User: A binder for a helical surface has to cover oily side chains without stranding the charged ones nearby. How does a nanobody manage that on this LysR-family regulatory helix-turn-helix protein from Pseudomonadota?

Target: MGLDDALIFTRVVEQHSFTSAAVTLGMQKSTVSRRIAQLEERLGVRLLNRTTRKLRLTEVGQAYYERCRQIM

Starting nanobody: EVQVVESGGGLVQPGGSLRLSCAASGFSSSYSILYMGWYRQAPGNQHERVAIITNPGVTGYPDSVKGRFTISRDNAKNTGYLQMNSLKSEDTAVYYCATVLIDPSLSLKLYWGQGTQVTVSS

Backbone model:
Amino acid sequence: MGLDDALIFTRVVEQHSFTSAAVTLGMQKSTVSRRIAQLEERLGVRLLNRTTRKLRLTEVGQAYYERCRQIM
Amino acid sequence: EVQVVESGGGLVQPGGSLRLSCAASGFSSSYSILYMGWYRQAPGNQHERVAIITNPGVTGYPDSVKGRFTISRDNAKNTGYLQMNSLKSEDTAVYYCATVLIDPSLSLKLYWGQGTQVTVSS
Repeated sequence: MGLDDALIFTRVVEQHSFTSAAVTLGMQKSTVSRRIAQLEERLGVRLLNRTTRKLRLTEVGQAYYERCRQIM
Repeated sequence: EVQVVESGGGLVQPGGSLRLSCAASGFSSSYSILYMGWYRQAPGNQHERVAIITNPGVTGYPDSVKGRFTISRDNAKNTGYLQMNSLKSEDTAVYYCATVLIDPSLSLKLYWGQGTQVTVSS
């Protein structure tokens, strides 16, 4: 759960695209989106802004990305 | 066992001030606080986020409290603070602290405190 979710999230952020991240990870786009949504649901907070056409990190999302980058 | 405990609520007159504390404890030094946020709920309403602070120190506030509320933290004590100034009757609510911990495997876990009542009334 932790490392796999961290990898998926990091790829989406770095590539600014669910589609591009899915290709890179060898996953379906719907699976990438669902895994991130499930993580957000368990946390009760958003990591990505879902209300715009562009991917944007929330404040929590930026902090998580920075931590993931440090570890990975 | 991880605990998140709020304190500092009470009854105050309009225009007054209160300082809330959120103390997080019961986790090993291998964990860190990624995020600490203050949320409030008045009867019949959904939770409203009123302040956040992240690990690198980025803060955020909605327009309803911007300029009146200030979040800060003391990392040595794993404690965050919410300074609430110029309080209004619409600020009356139970205030909850939410703390997100991250472990070395990049797992996140959210903890809520019990809530502390803030009442702004003449």

Model: Every structure and binding outcome here is computed, not measured. Each design is compared with the reference, the best so far. Initially that is the starting nanobody, which has no reliable pose.

User: So there are no contacts to go on. Would you expect the binder replacements L34Y in CDR1 and L108D in CDR3 to help it engage?

Model: No, they should hinder engagement. The pose stays uncertain, so contacts offer no explanation.

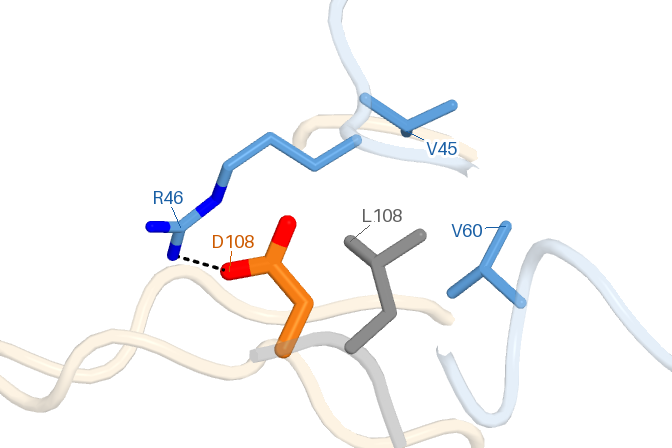
L108D near target Val45, Arg46 and Val60, with the old binder overlaid on the new pose, the old side chain gray, the new orange and target residues blue. Each close-up shows one of several predicted models, with close polar atoms joined by dashes; the description keeps to bonds found in a majority of the models.

User: Is Y35P in CDR1 with I102V in CDR3 an upgrade?

Model: No, a predicted downgrade, again without a settled pose. Proline may distort the backbone, but the two effects are inseparable.

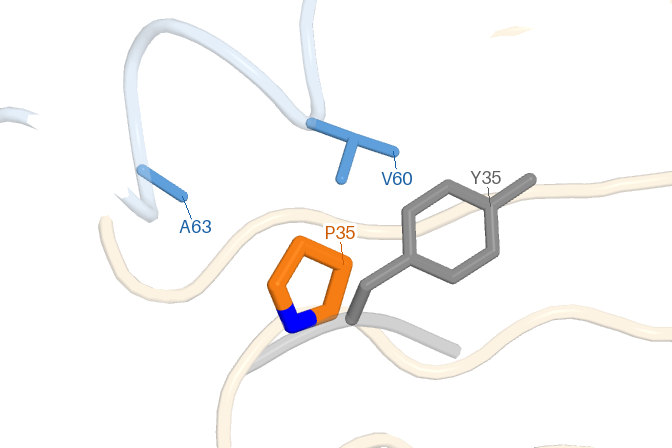
Y35P near target Val60 and Ala63.

User: Does S32D, in CDR1, weaken binding?

Model: No, it strengthens predicted binding and becomes the reference. A pose emerges in which binder Asp32 lies against target Arg67 and forms a salt bridge. That charge pairing, unavailable to serine, probably anchors the loop.

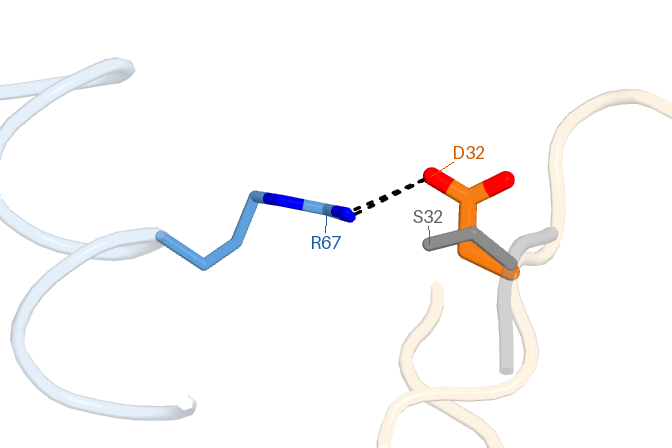
S32D beside target Arg67.

User: Binder Pro56 in CDR2 grazes target Ala63 and Glu66, and Lys109 in CDR3 grazes target Leu43. Should P56H with K109V help?

Model: No, modelled engagement seems unaffected, so neither is kept. Binder His56 hydrogen-bonds to target Glu66 and packing grows elsewhere, but binder Arg49 and Ile52 lose their contacts with target Glu59. The changes may cancel.

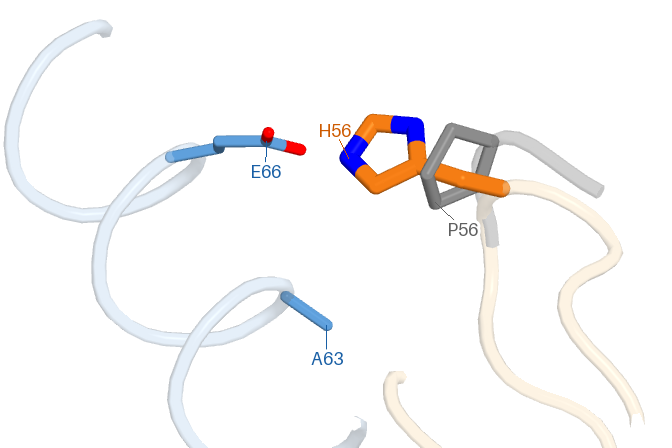
P56H near target Ala63 and Glu66.

User: Binder Asp32 pairs with target Arg67. Leu106 in CDR3 nestles against target Ala6, Cys68 and Ile71, with a backbone hydrogen bond to Tyr64. Is D32E with L106W an upgrade?

Model: No, a computed downgrade, and the pose becomes uncertain. Both side chains grow, so glutamate may misplace the charge or tryptophan may overfill the patch.

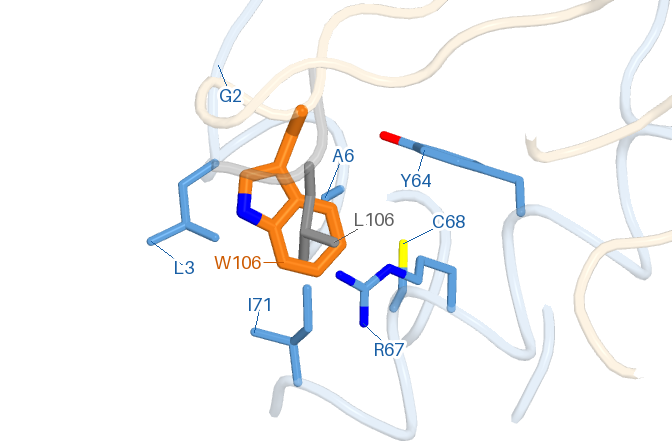
L106W among target Ala6, Tyr64, Cys68 and Ile71.

User: Binder Leu34 rests on target Ala63 and Tyr64, and Leu110 in CDR3 on target Leu43. Does L34I with L110T weaken binding?

Model: Yes, it is predicted to, leaving no dependable pose. Both new side chains branch next to the backbone, which may spoil the fit at either position.

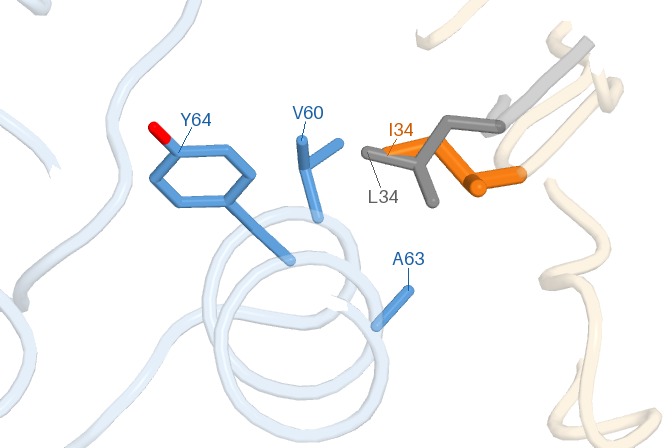
L34I near target Val60, Ala63 and Tyr64.

User: Binder Tyr35 contacts target Val60, while binder Ile102 lies against target Tyr64 and Arg67. Would you expect Y35F with I102G to help?

Model: No, it should hinder engagement severely, and no clear pose remains. Glycine removes a packing side chain and loosens CDR3, a plausible cause, though not an isolated one.

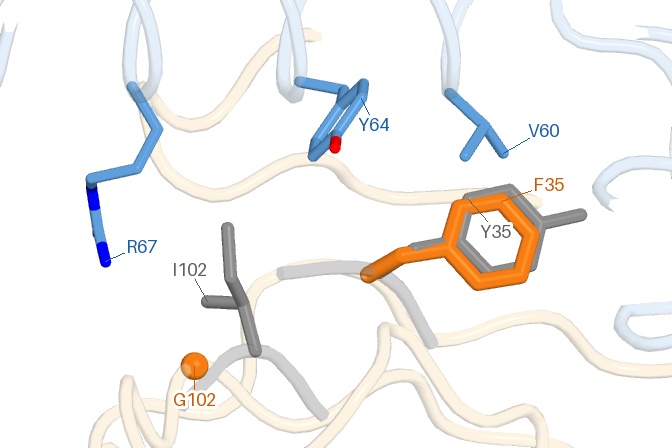
Y35F and I102G overlaid on the earlier design's pose, near target Val60, Tyr64 and Arg67.

User: Binder Leu106 covers the patch around target Cys68, and binder Leu110 touches target Leu43. Is L106I with L110F an upgrade?

Model: No, a large predicted downgrade, with no trustworthy pose. Both positions stay hydrophobic, which suggests that shape matters too.

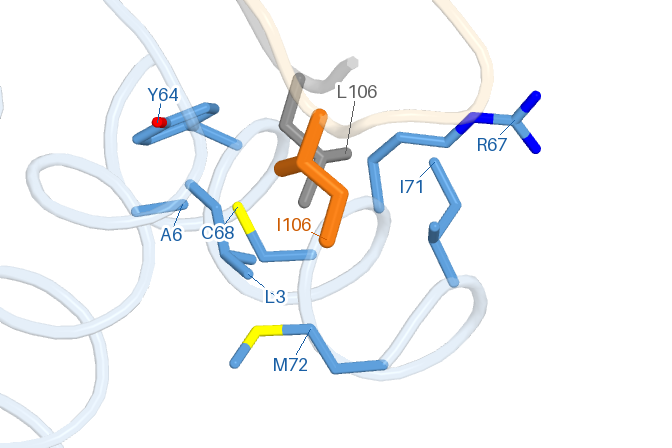
L106I among target Ala6, Tyr64, Cys68, Ile71 and Met72.

User: Ser107 in CDR3 only brushes target Gly2. Does S107T weaken binding?

Model: No, computed binding looks unaffected, and the reference stands. Threonine brushes the same glycine. Added packing elsewhere may offset the loss of binder Arg49's salt bridge and binder Ser105's backbone hydrogen bond.

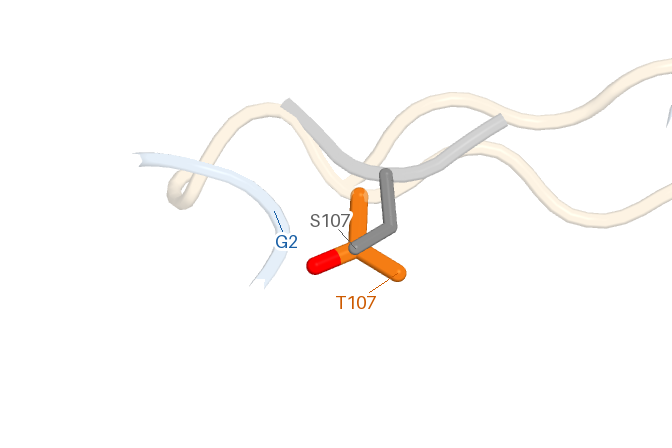
S107T beside target Gly2.

User: Binder Tyr35 touches target Val60, while Gly60 in CDR2 has no steady partner. Should Y35F with G60N help?

Model: Yes, it should help, and both join the reference. Binder Phe35 contacts target Val45 and Val60, and binder Asn60 hydrogen-bonds to target Glu59, which loses binder Arg49 and Ile52 as partners. Packing also grows at target Leu43 and Met72. Phenylalanine plausibly suits the valines and the amide suits the carboxylate, but neither earns sole credit. I102G now looks the likelier source of the earlier loss.

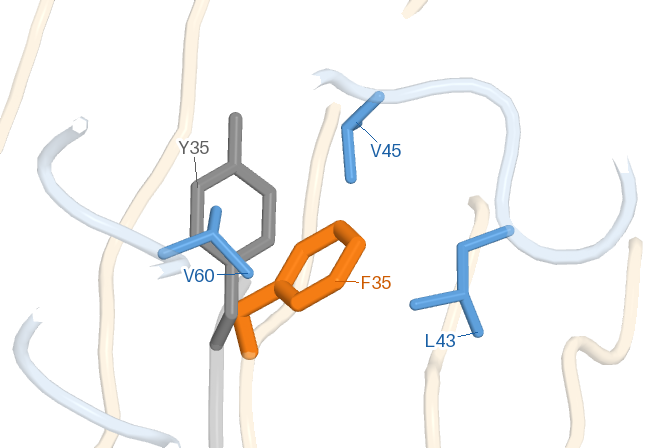
Y35F near target Leu43, Val45 and Val60.

User: Val58 in CDR2 now leans on target Glu59, and binder Leu110 on target Leu43. Is V58S with L110R an upgrade?

Model: Yes, a predicted upgrade, and both carry forward. Those contacts persist, and binder Arg110 adds a hydrogen bond to the backbone of target Leu43. Arginine may cap an exposed carbonyl at this helix end, while serine may suit its charged neighbor.

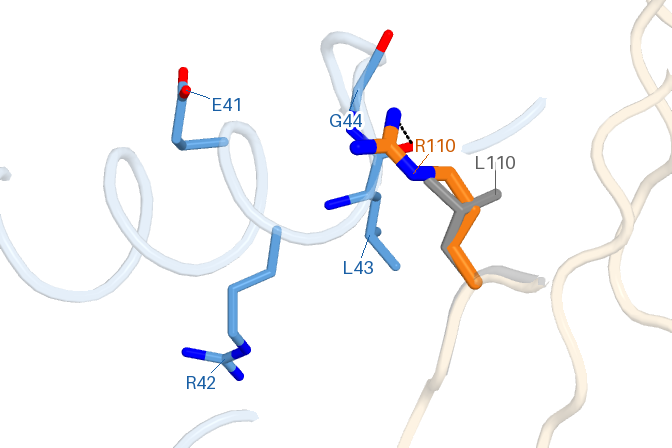
L110R beside target Glu41, Arg42, Leu43 and Gly44.

User: Binder Arg110 both touches target Leu43 and bonds to its backbone. Does R110I weaken binding?

Model: Yes, in the model it does. Isoleucine keeps the packing but its side chain cannot donate a hydrogen bond, and apparently nothing compensates.

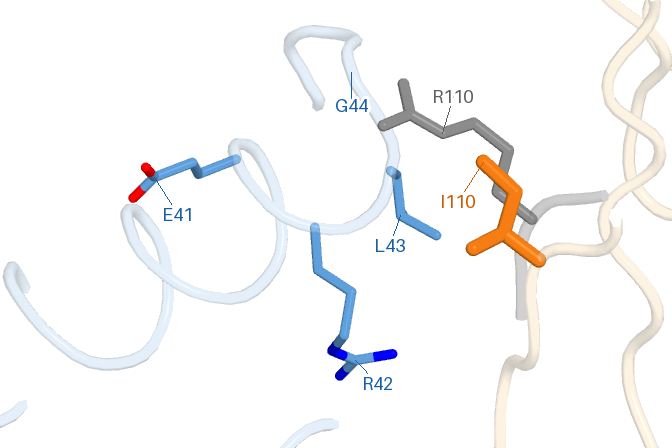
R110I near target Arg42 and Leu43.

User: Starting from those same arginine contacts, would you expect R110E to help?

Model: No, it should hinder engagement greatly, and the pose becomes unreliable. A carboxylate is probably repelled by the carbonyl oxygens at the helix end.

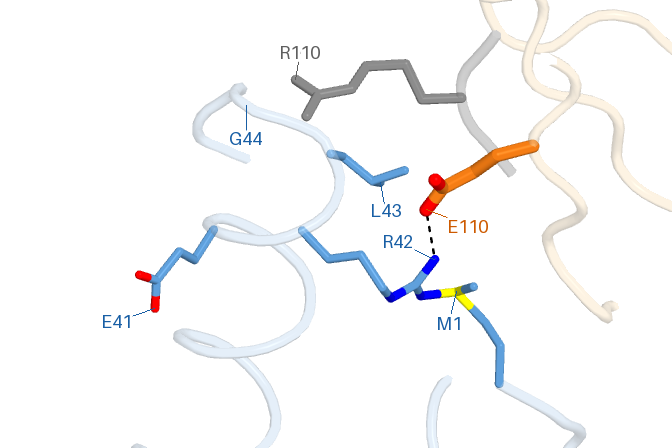
R110E near target Glu41, Arg42 and Leu43.

User: Binder Leu34 sits against target Ala63 and Tyr64, and binder Ser107 skims target Gly2. Is L34W with S107L an upgrade?

Model: No, a steep computed downgrade, without a settled pose. Tryptophan may crowd the helix. Designs with tyrosine or isoleucine there also lose ground, though always alongside a second replacement.

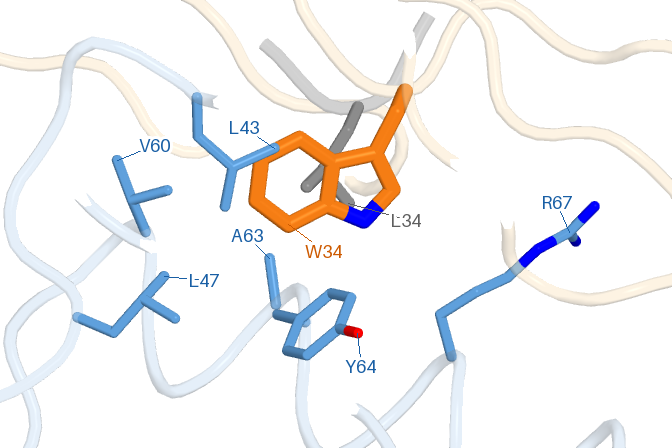
L34W among target Leu43, Val60, Ala63 and Tyr64.

User: Back at binder Arg110 and its hold on target Leu43, does R110V weaken binding?

Model: No, predicted binding looks unaffected, and arginine stays. Valine keeps only the packing, but hydrogen bonds appear from binder Tyr39 to target Gly44 and from binder Leu108 to target Arg42. These may supply the compensation missing with the larger isoleucine.

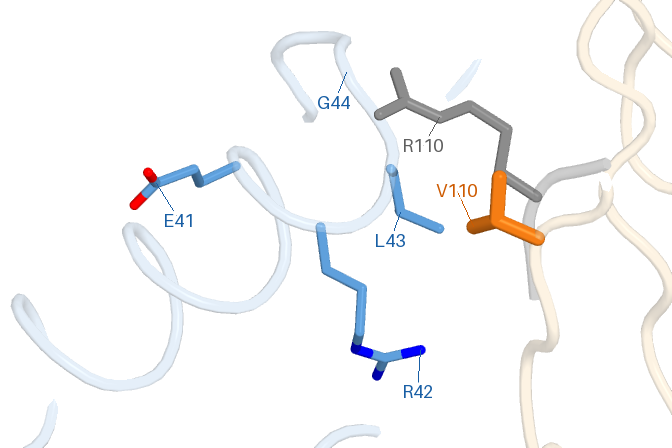
R110V near target Arg42, Leu43 and Gly44.

User: Neither Asn55 in CDR2 nor Lys109 in CDR3 has a stable target contact. Should N55D with K109T help?

Model: Yes, it should, and this becomes the reference. Binder Asp55 forms another salt bridge to target Arg67, and binder Arg110 also reaches the backbone of target Arg42. Binder Thr109 has no steady partner, so the aspartate is the likelier contributor, although an indirect effect is possible.

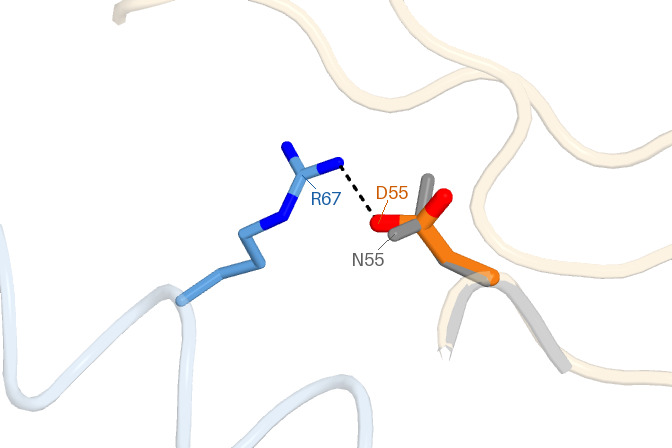
N55D beside target Arg67.

User: Binder Ser58 touches target Glu59, and binder Arg110 bonds to the backbone of target Arg42 and Leu43. Is S58R with R110N an upgrade?

Model: No, a predicted downgrade. Binder Arg58 gains a salt bridge to target Glu66, and binder Ser105 a backbone bond to target Leu3. However, asparagine holds only target Leu43, and binder Thr54 and Val100 lose packing on target Val60 and Leu43, respectively. Those losses probably outweigh the gains.

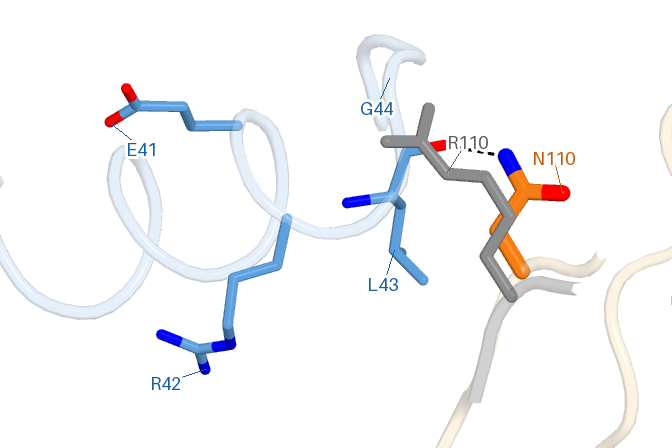
R110N near target Arg42 and Leu43.

User: Binder Asn60 bonds to target Glu59, while binder Arg110 spans target Arg42 and Leu43. Does N60G with R110K weaken binding?

Model: Yes, it is expected to. Glycine gives up target Glu59, and lysine keeps target Leu43 but misses Arg42, perhaps because it lacks arginine's broad array of donors. Either loss could be responsible.

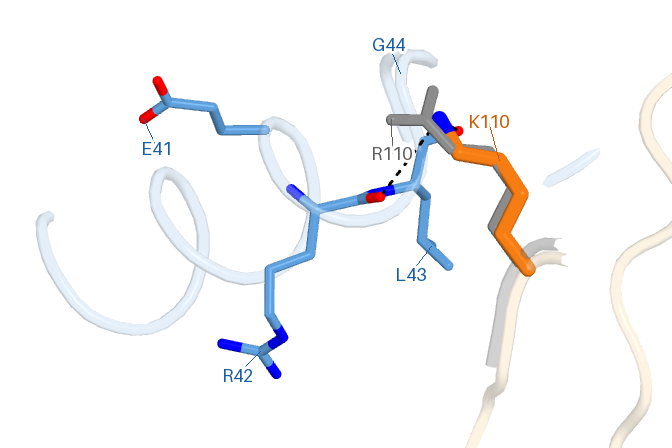
R110K near target Arg42 and Leu43.

User: Which design is best overall, and what does this target want?

Model: The best carries S32D, Y35F, N55D, V58S, G60N, K109T and L110R. It is predicted to be far better than the start, with moderate confidence in its interface.

Final nanobody: EVQVVESGGGLVQPGGSLRLSCAASGFSSSYDILFMGWYRQAPGNQHERVAIITDPGSTNYPDSVKGRFTISRDNAKNTGYLQMNSLKSEDTAVYYCATVLIDPSLSLTRYWGQGTQVTVSS

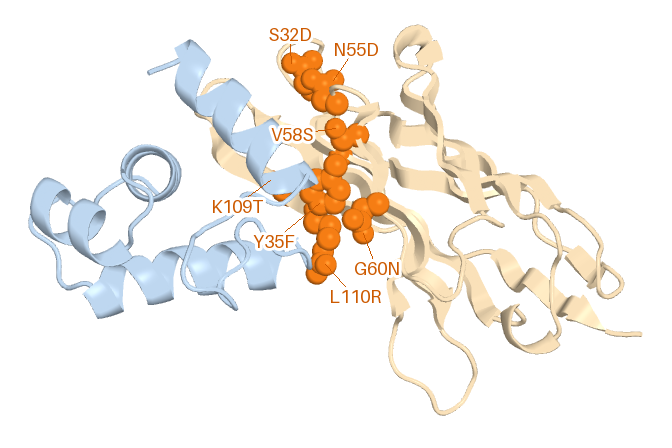
The final complex, with the target pale blue, the binder pale orange and side chains that differ from the start as orange spheres.

The predictions favor a closely fitted hydrophobic center. Binder Leu34, Ile102 and Leu108 gather around target Tyr64, binder Phe35 and Ile52 cover target Val45 and Val60, and binder Leu106 fills the patch at target Ala6, Cys68, Ile71 and Met72.

Around it, they favor aspartates at binder positions 32 and 55 for target Arg67, small polar side chains at 58 and 60 for target Glu59, and arginine at 110 for the backbone of target Arg42 and Leu43, though valine is comparable in one design. Only S32D shows its benefit in isolation.

They disfavor isoleucine and especially glutamate at binder position 110. Less certainly, since these replacements come in pairs, they argue against enlarging or rebranching binder Leu34 and Leu106, or trimming binder Ile102.